Substitutions in a nanobody modelled against an Aeromonas DUF4019 domain-containing protein

Target, a DUF4019 domain-containing protein from Aeromonas: MKKGLVTFTCLVSFFVAAQENDALSVARAWLETVDAGYYNQSYELTDNAFKSELSVSQWHDALDKFRHPLGMVVLRSEIALEKSECLPGRPDGKYMIIQFITKFEYAGSASETITLSKDSGDWLPVGYFIK

Starting nanobody (VHH): EVQLVESGGGLVQPGGSLRLSCAASGFTFSDYFMHWVRQAPGKGLEWIGRISLLEKTIYAPSLKSLVTISRDNSKNTLYLQMNSLRAEDTATYYCVRIPPGSYPDEYGHWGQGTTVTVSS

Predicted structure:
């Protein structure tokens, strides 16, 4: 794989702790639905922009493939919380990108990244992936 | 083994059009968002756009009127249509598989690239 930084016009900014706590609380509550296997509920809680890009059945199948086999969360530790006003391939706005290092029952530690948007007026998930 | 193989590059005259293809294998293509990224000689990587599982597209603002991304899940193939090509569009073009909600970075799966040269 080519090592390099994709050139973007976005800047990652340090931001006020109160907004961080609100977004972090939403991310943790949302992850509880994912951890419990309530994949349709996790979809219902996402922003409408996310819902326009994939169906609930596609989301359910993705989590069945990527998340379900990892088992229960043993320990989840926040490692990064970053505010951004733009993301590649999304409209400019207010985004929060939250990263955890998470140890799972059937896997070692992995990185979880949750992206939230405040486009609706509330912090709502618009992305989730595990590396 | 995940593989992404770009094709369709070559020499094209200014004002011309070109359609690039990316053949995917080794994963369930229909389960992934797919991206196009390019790199002009001596320049950094430039994100072009991406297509979702429901074929919704988003493009870099500067390229929005010039490019179209599509996918054919039955052929495991991603496409990039480029119109009104200019010398500045000379670059190596890569398709990239990225998890939903992420961006191209060093951890994405990248093809080898196909080179487009726009020259008279």

The site combines a largely helical stretch (target A49 to F66), strands (including target T113 to S117 and V126 to F129) and a loop (target L87 to R90). Numbering is sequential along each chain, and residues belong to the binder unless marked as the target's. All structures and binding changes described here are computed predictions, and none is measured. Each candidate is made from the current lead, initially the starting nanobody, and ranked against it.

Candidate 1 combines Y32→R in CDR1 with G101→I in CDR3. The starting nanobody cannot be placed reliably on the target, so its contacts are unknown. For this variant, the predicted strength of binding shrinks. Its placement is also uncertain, leaving the loss unexplained.

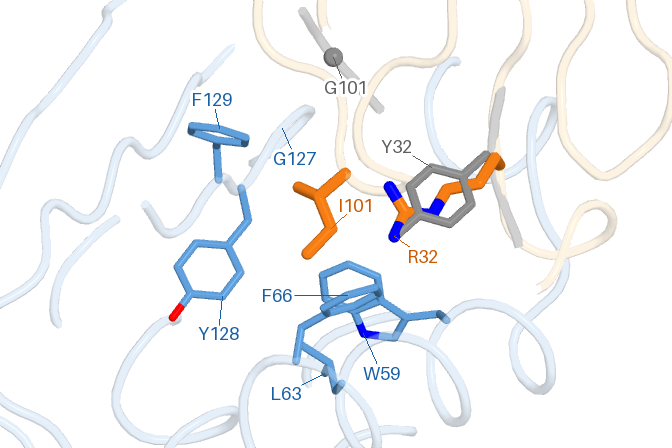
G101→I and Y32→R, with the old binder laid onto the new pose, old side chains gray, new ones orange, and target residues including W59, F66 and Y128 blue. Dashes in these pictures mark polar contacts in a single prediction; only those that persist from model to model count as bonds in the text.

Candidate 2 makes P100→M in CDR3, where the proline's partners are unknown. The prediction for P100→M is that binding is down. Methionine frees the backbone and adds a flexible hydrophobic chain, but no dependable structure links either property to the result.

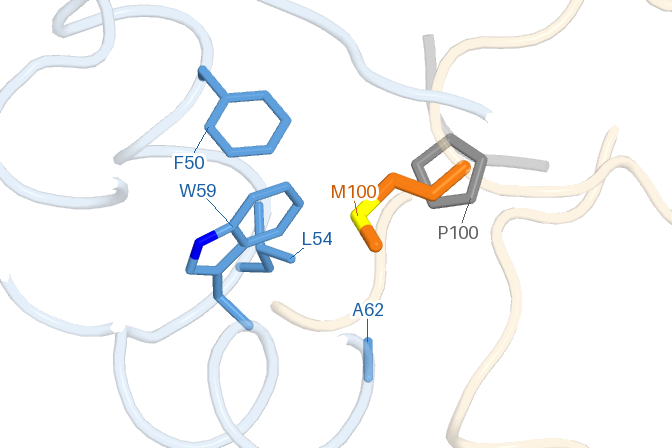
P100→M with target F50, L54, W59 and A62.

Candidate 3 carries Y107→G, at another CDR3 position without assigned contacts. After this substitution, the binder is expected to lose affinity relative to the current lead. Removing the ring may cost surface or loosen the loop, although the complex remains unresolved.

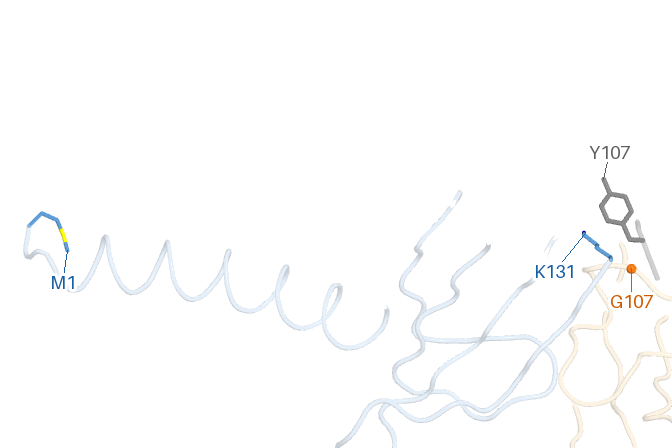
Y107→G with target M1 and K131.

Candidate 4 joins R50→N and L53→T in CDR2 to P99→Y and Y107→D in CDR3, again with no known starting contacts. If these are introduced, binding is predicted to weaken. No trustworthy pose emerges to explain why, and the starting nanobody remains the current lead.

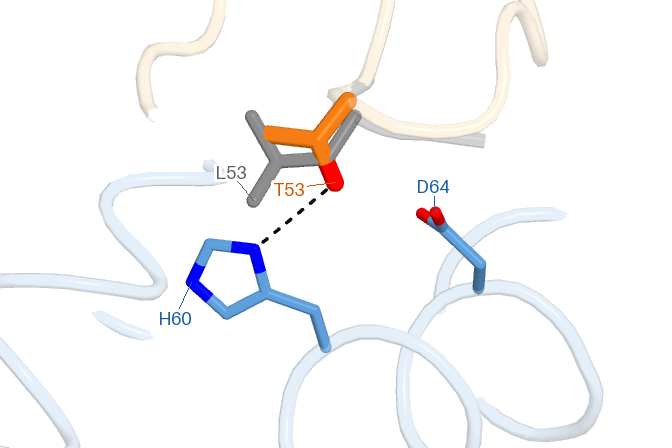
L53→T with target H60 and D64, the old binder laid onto the new pose.

Candidate 5 changes a CDR2 isoleucine whose partners are undetermined. Consider this substitution, I58→Y, which tends to improve modelled binding and gives the new current lead. The nanobody now has a defined pose, with Y58 against target E53 and G89. The longer aromatic side chain plausibly helps by spanning the target's helix and loop.

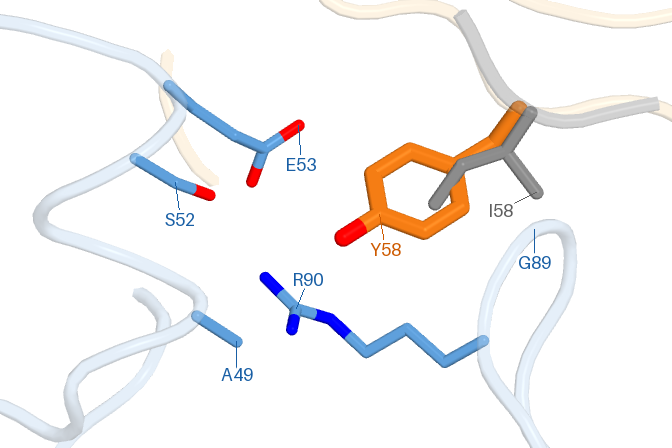
I58→Y with target S52, E53, G89 and R90.

Candidate 6 comprises S52→D, L53→F, S102→A and Y107→H. In CDR2, S52 and the main chain of L53 hydrogen-bond to the backbone of target E53, and L53 rests on target L54 and Q58. In CDR3, S102 touches target F129, and Y107 touches target K131. By prediction, this set probably leaves the nanobody binding far less tightly, and it is dropped. The pose becomes uncertain. An aspartate beside target E53 could be repelled, but its effect is not isolated.

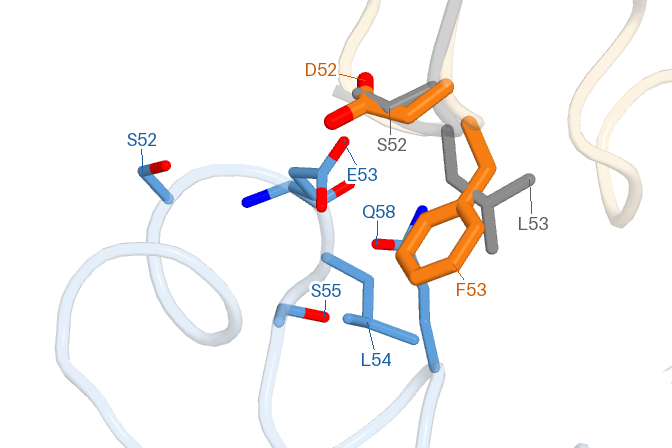
L53→F and S52→D, laid onto the earlier pose, with target E53, L54 and Q58.

Candidate 7 pairs L54→D with P100→Y. Binder L54, in CDR2, lies against target E53 and L54 and shares a main-chain hydrogen bond with the former, while P100 only grazes target Y128. For this variant, computed binding strength shrinks sharply. No reliable placement survives, perhaps because a charge replaces a hydrophobic contact near a glutamate, though the tyrosine may also contribute.

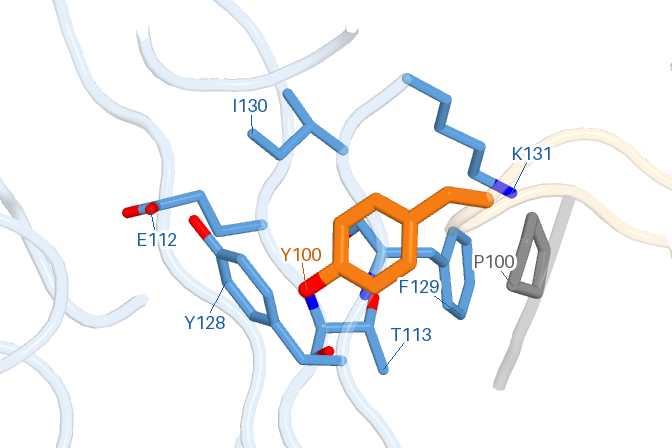
P100→Y, laid onto the earlier pose, with target T113, Y128 and F129.

Candidate 8 makes L54→I alone, at the same contact with target E53 and L54. The computed call is that binding is far down. The pose is again undefined. Since isoleucine keeps leucine's size and hydrophobicity, shape appears to matter: branching next to the backbone may disturb the main-chain hydrogen bond.

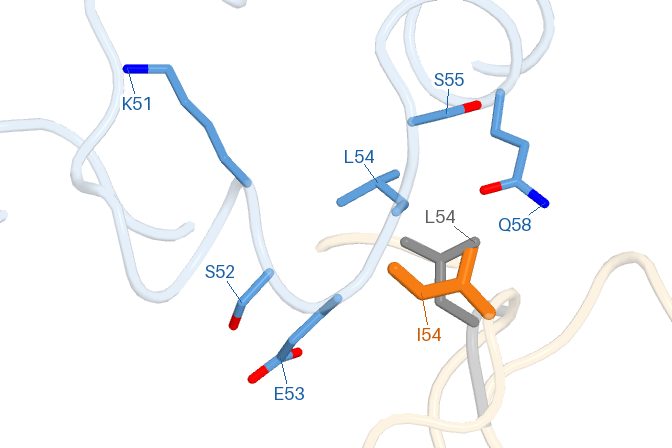
L54→I with target E53, L54 and S55.

Candidate 9 combines F33→Y in CDR1 with I98→V, S102→W and D105→L in CDR3. F33 lies on target E53, S102 meets target F129, D105 forms a salt bridge with target K131, and I98 has no persistent partner. After these substitutions, the binder is expected to show a large gain in affinity, and all are carried forward.

Y33 keeps the ring contact and adds a hydrogen bond to target E53. W102 rests against target L87, hydrogen-bonds to the backbone of target P88 and pairs its main chain with target V126. Neither V98 nor L105 engages the target consistently. Elsewhere, Y58 gains a hydrogen bond to target E53, and Y103 and Y107 reach target F129. The new aromatics seem the likeliest contributors, but the substitutions cannot be separated.

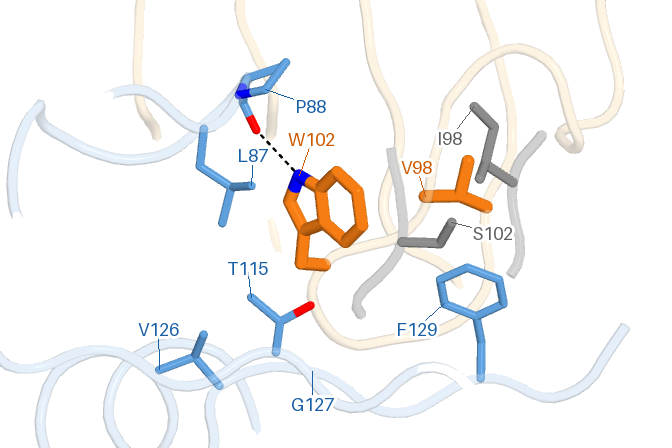
S102→W and I98→V with target L87, P88, V126 and F129.

Candidate 10 carries Y33→V, R50→D, L54→R and K56→T. All the replaced residues contact target E53, R50 through a salt bridge. R50 also hydrogen-bonds to the backbone of target G89 and lies near the like-charged target R90, while K56 in CDR2 hydrogen-bonds to target S52. If this set is introduced, binding is predicted to weaken greatly. The complex loses definition, plausibly because the network around target E53 is dismantled.

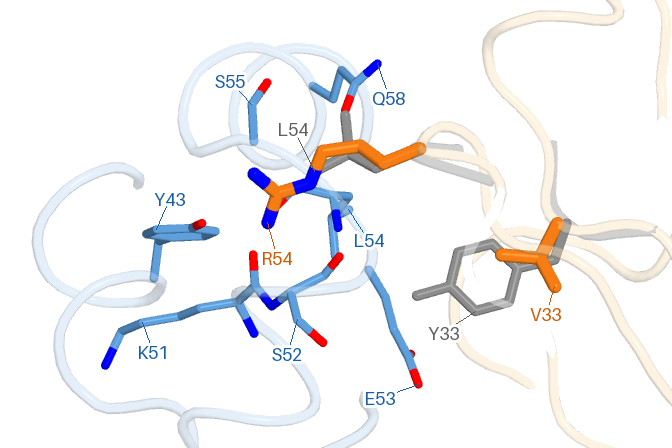
L54→R and Y33→V, laid onto the earlier pose, with target S52, E53 and L54.

Candidate 11 makes L54→F and K56→S, replacing the leucine on target E53 and L54 and the lysine bonded to target S52. Consider this pair, which tends to worsen predicted binding severely and is not kept. New contacts cannot be assigned. Phenylalanine may fit the leucine's place poorly, although losing the lysine could also matter.

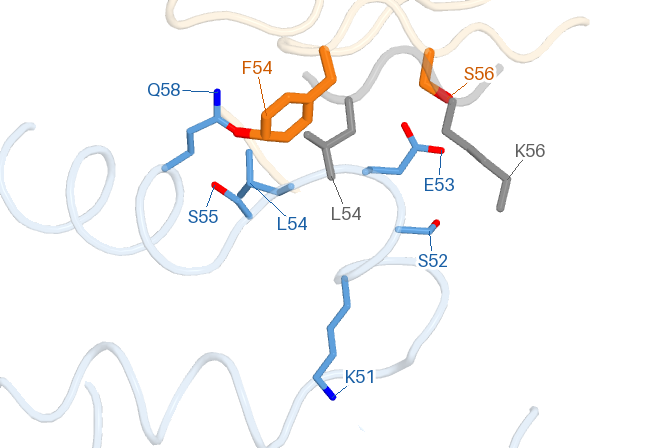
L54→F and K56→S with target S52, E53, L54 and S55.

Candidate 12 pairs K56→H with P100→M. K56 contacts target S52 and E53, and P100 now touches target L54 and A62. As modelled, the pair probably leaves the nanobody binding more tightly, and this becomes the current lead.

H56 sits against target S52 and hydrogen-bonds to its backbone. M100 reaches target L54, W59, A62 and F66, and pairs its main chain with target Y128. The pose shifts: D31 forms a salt bridge with target K65, the L53 backbone bonds to target Q58, and P99 meets target F129, while Y58 leaves target E53 and W102 leaves target L87. Methionine suits this hydrophobic patch and, unlike proline, offers a backbone NH. However, P100→M alone was unfavorable in the starting nanobody, so any benefit presumably depends on H56 or the earlier substitutions.

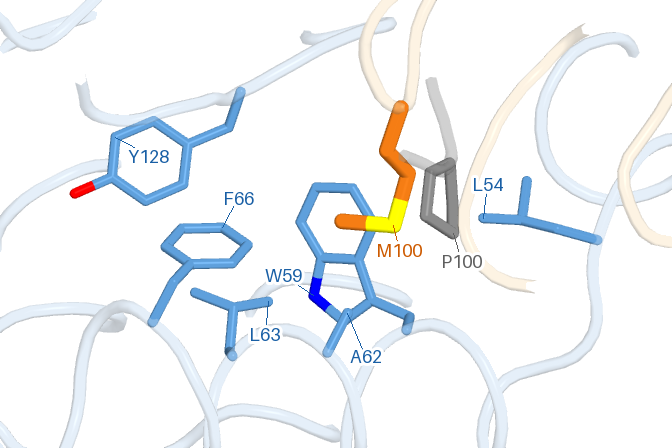
P100→M with target L54, W59, A62, F66 and Y128.

Candidate 13 carries W102→F and Y103→T in CDR3. W102 now nestles among target A49, F50, E53, R90, Y95, S117 and V126, hydrogen-bonding to target E53 and, through its backbone, to target T115 and V126. Y103 covers target T115, G127 and F129 and bonds to the backbones of target T113, G127 and Y128. For this variant, predicted binding strength shrinks greatly. Its placement is unreliable, and the smaller side chains probably cannot supply the same combination of bulk and hydrogen bonding.

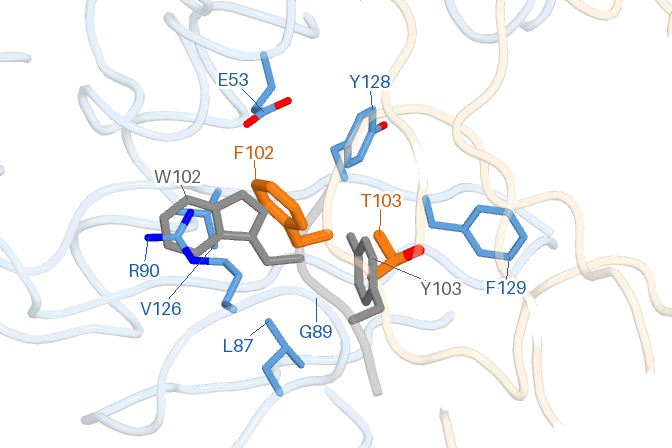
W102→F and Y103→T with target E53, R90, V126 and F129.

Candidate 14 makes Y33→K, replacing the tyrosine that both touches and hydrogen-bonds to target E53. The prediction for Y33→K is that binding is far down. K33 forms a salt bridge with that glutamate, but M100 loses target F66 and W102 loses target Y95. Charge pairing apparently cannot replace a ring that may help seat CDR3.

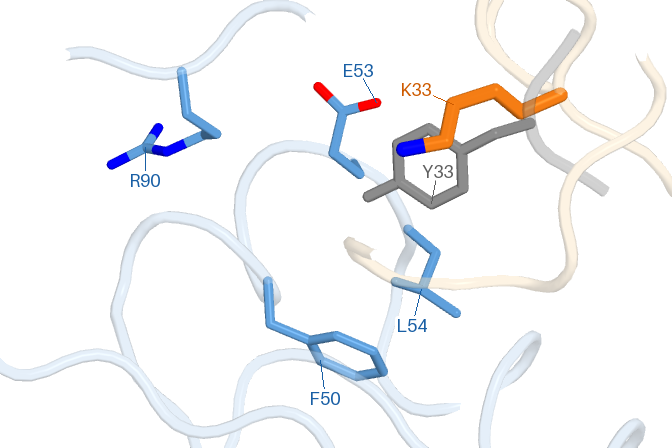
Y33→K with target F50, E53, L54 and R90.

Candidate 15 makes Y33→R at the same contact with target E53. After this substitution, the binder is expected to show a large loss in affinity relative to the current lead. R33 also forms the salt bridge, but R50 and S52 lose their hydrogen bonds to the backbones of target P88 and E53, respectively. R50 moves away from the like-charged target R90, evidently without compensating. The ring again seems more valuable than a complementary charge.

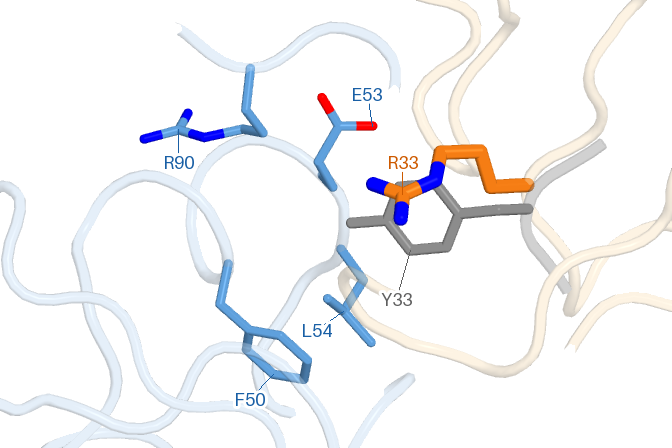
Y33→R with target F50, E53, L54 and R90.

Candidate 16 carries Y107→N, where the tyrosine lies across target I97, T113 and F129. If it is introduced, modelled binding weakens greatly. N107 hydrogen-bonds to target K131 and the pose shifts. Y58 gains target R90 and P91, and W102 regains target L87, but hydrogen bonds from R50, L53 and M100 to target P88, Q58 and Y128, respectively, disappear. A small polar residue probably cannot cover this strand surface.

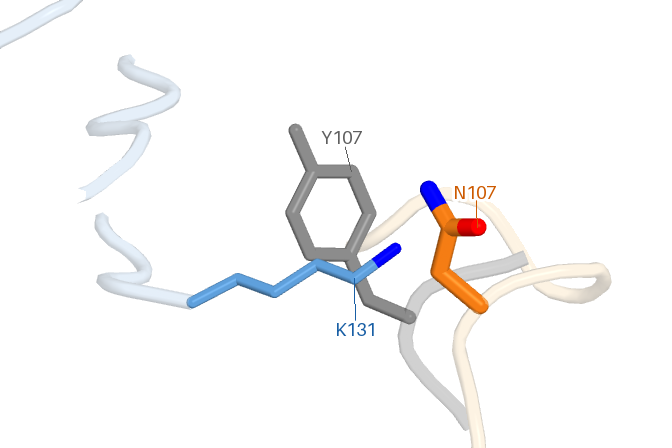
Y107→N with target K131, the old binder laid onto the new pose.

Candidate 17 combines L54→V, P99→A, L105→M and Y107→D. Binder L54 contacts target E53, L54 and S55; P99 touches target F129; L105 touches target P88; and Y107 covers target I97, T113 and F129. Consider this set, which tends to worsen computed binding severely. No dependable pose remains. Valine branches as isoleucine does and aspartate removes the ring at 107, echoing earlier losses, but individual effects are unresolved.

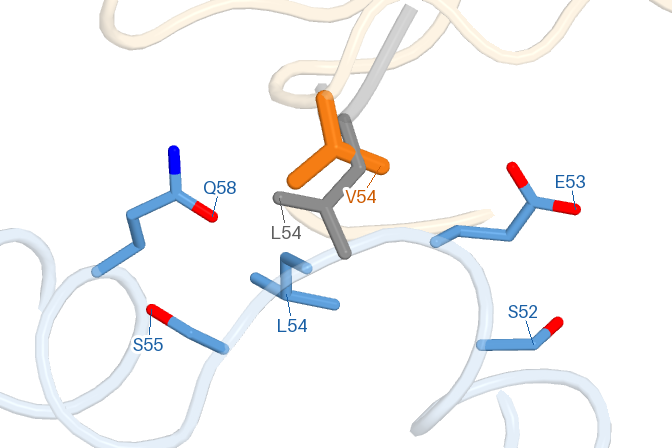
L54→V with target E53, L54 and S55.

The best design overall is candidate 12, carrying F33→Y, K56→H, I58→Y, I98→V, P100→M, S102→W and D105→L. Its interface is confidently modelled, and its predicted binding is far better than that of the starting nanobody.

Final sequence: EVQLVESGGGLVQPGGSLRLSCAASGFTFSDYYMHWVRQAPGKGLEWIGRISLLEHTYYAPSLKSLVTISRDNSKNTLYLQMNSLRAEDTATYYCVRVPMGWYPLEYGHWGQGTTVTVSS

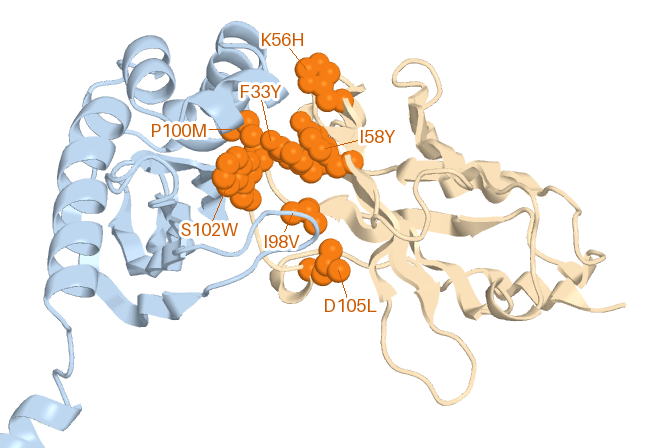
The final complex, with the target pale blue, the binder pale orange and side chains that differ from the start as orange spheres.

The predictions favor a binder that surrounds target E53, using tyrosine at 33 and hydrogen bonds from S52, L53 and L54 to that glutamate's backbone. In CDR3 they favor large hydrophobic and aromatic side chains: M100 on the helical patch, W102 between helix and strands, and Y103 and Y107 around target F129. Support for M100, W102, Y103 and H56 comes only from combined substitutions and modelled contacts. Tyrosine at 58 helps establish a pose, although its contact with target E53 does not persist. The clearest things to avoid are a positive charge in place of the ring at 33, replacement of L54 even by isoleucine, and a small side chain at 107. Shrinking 102 and 103 together is also strongly disfavored.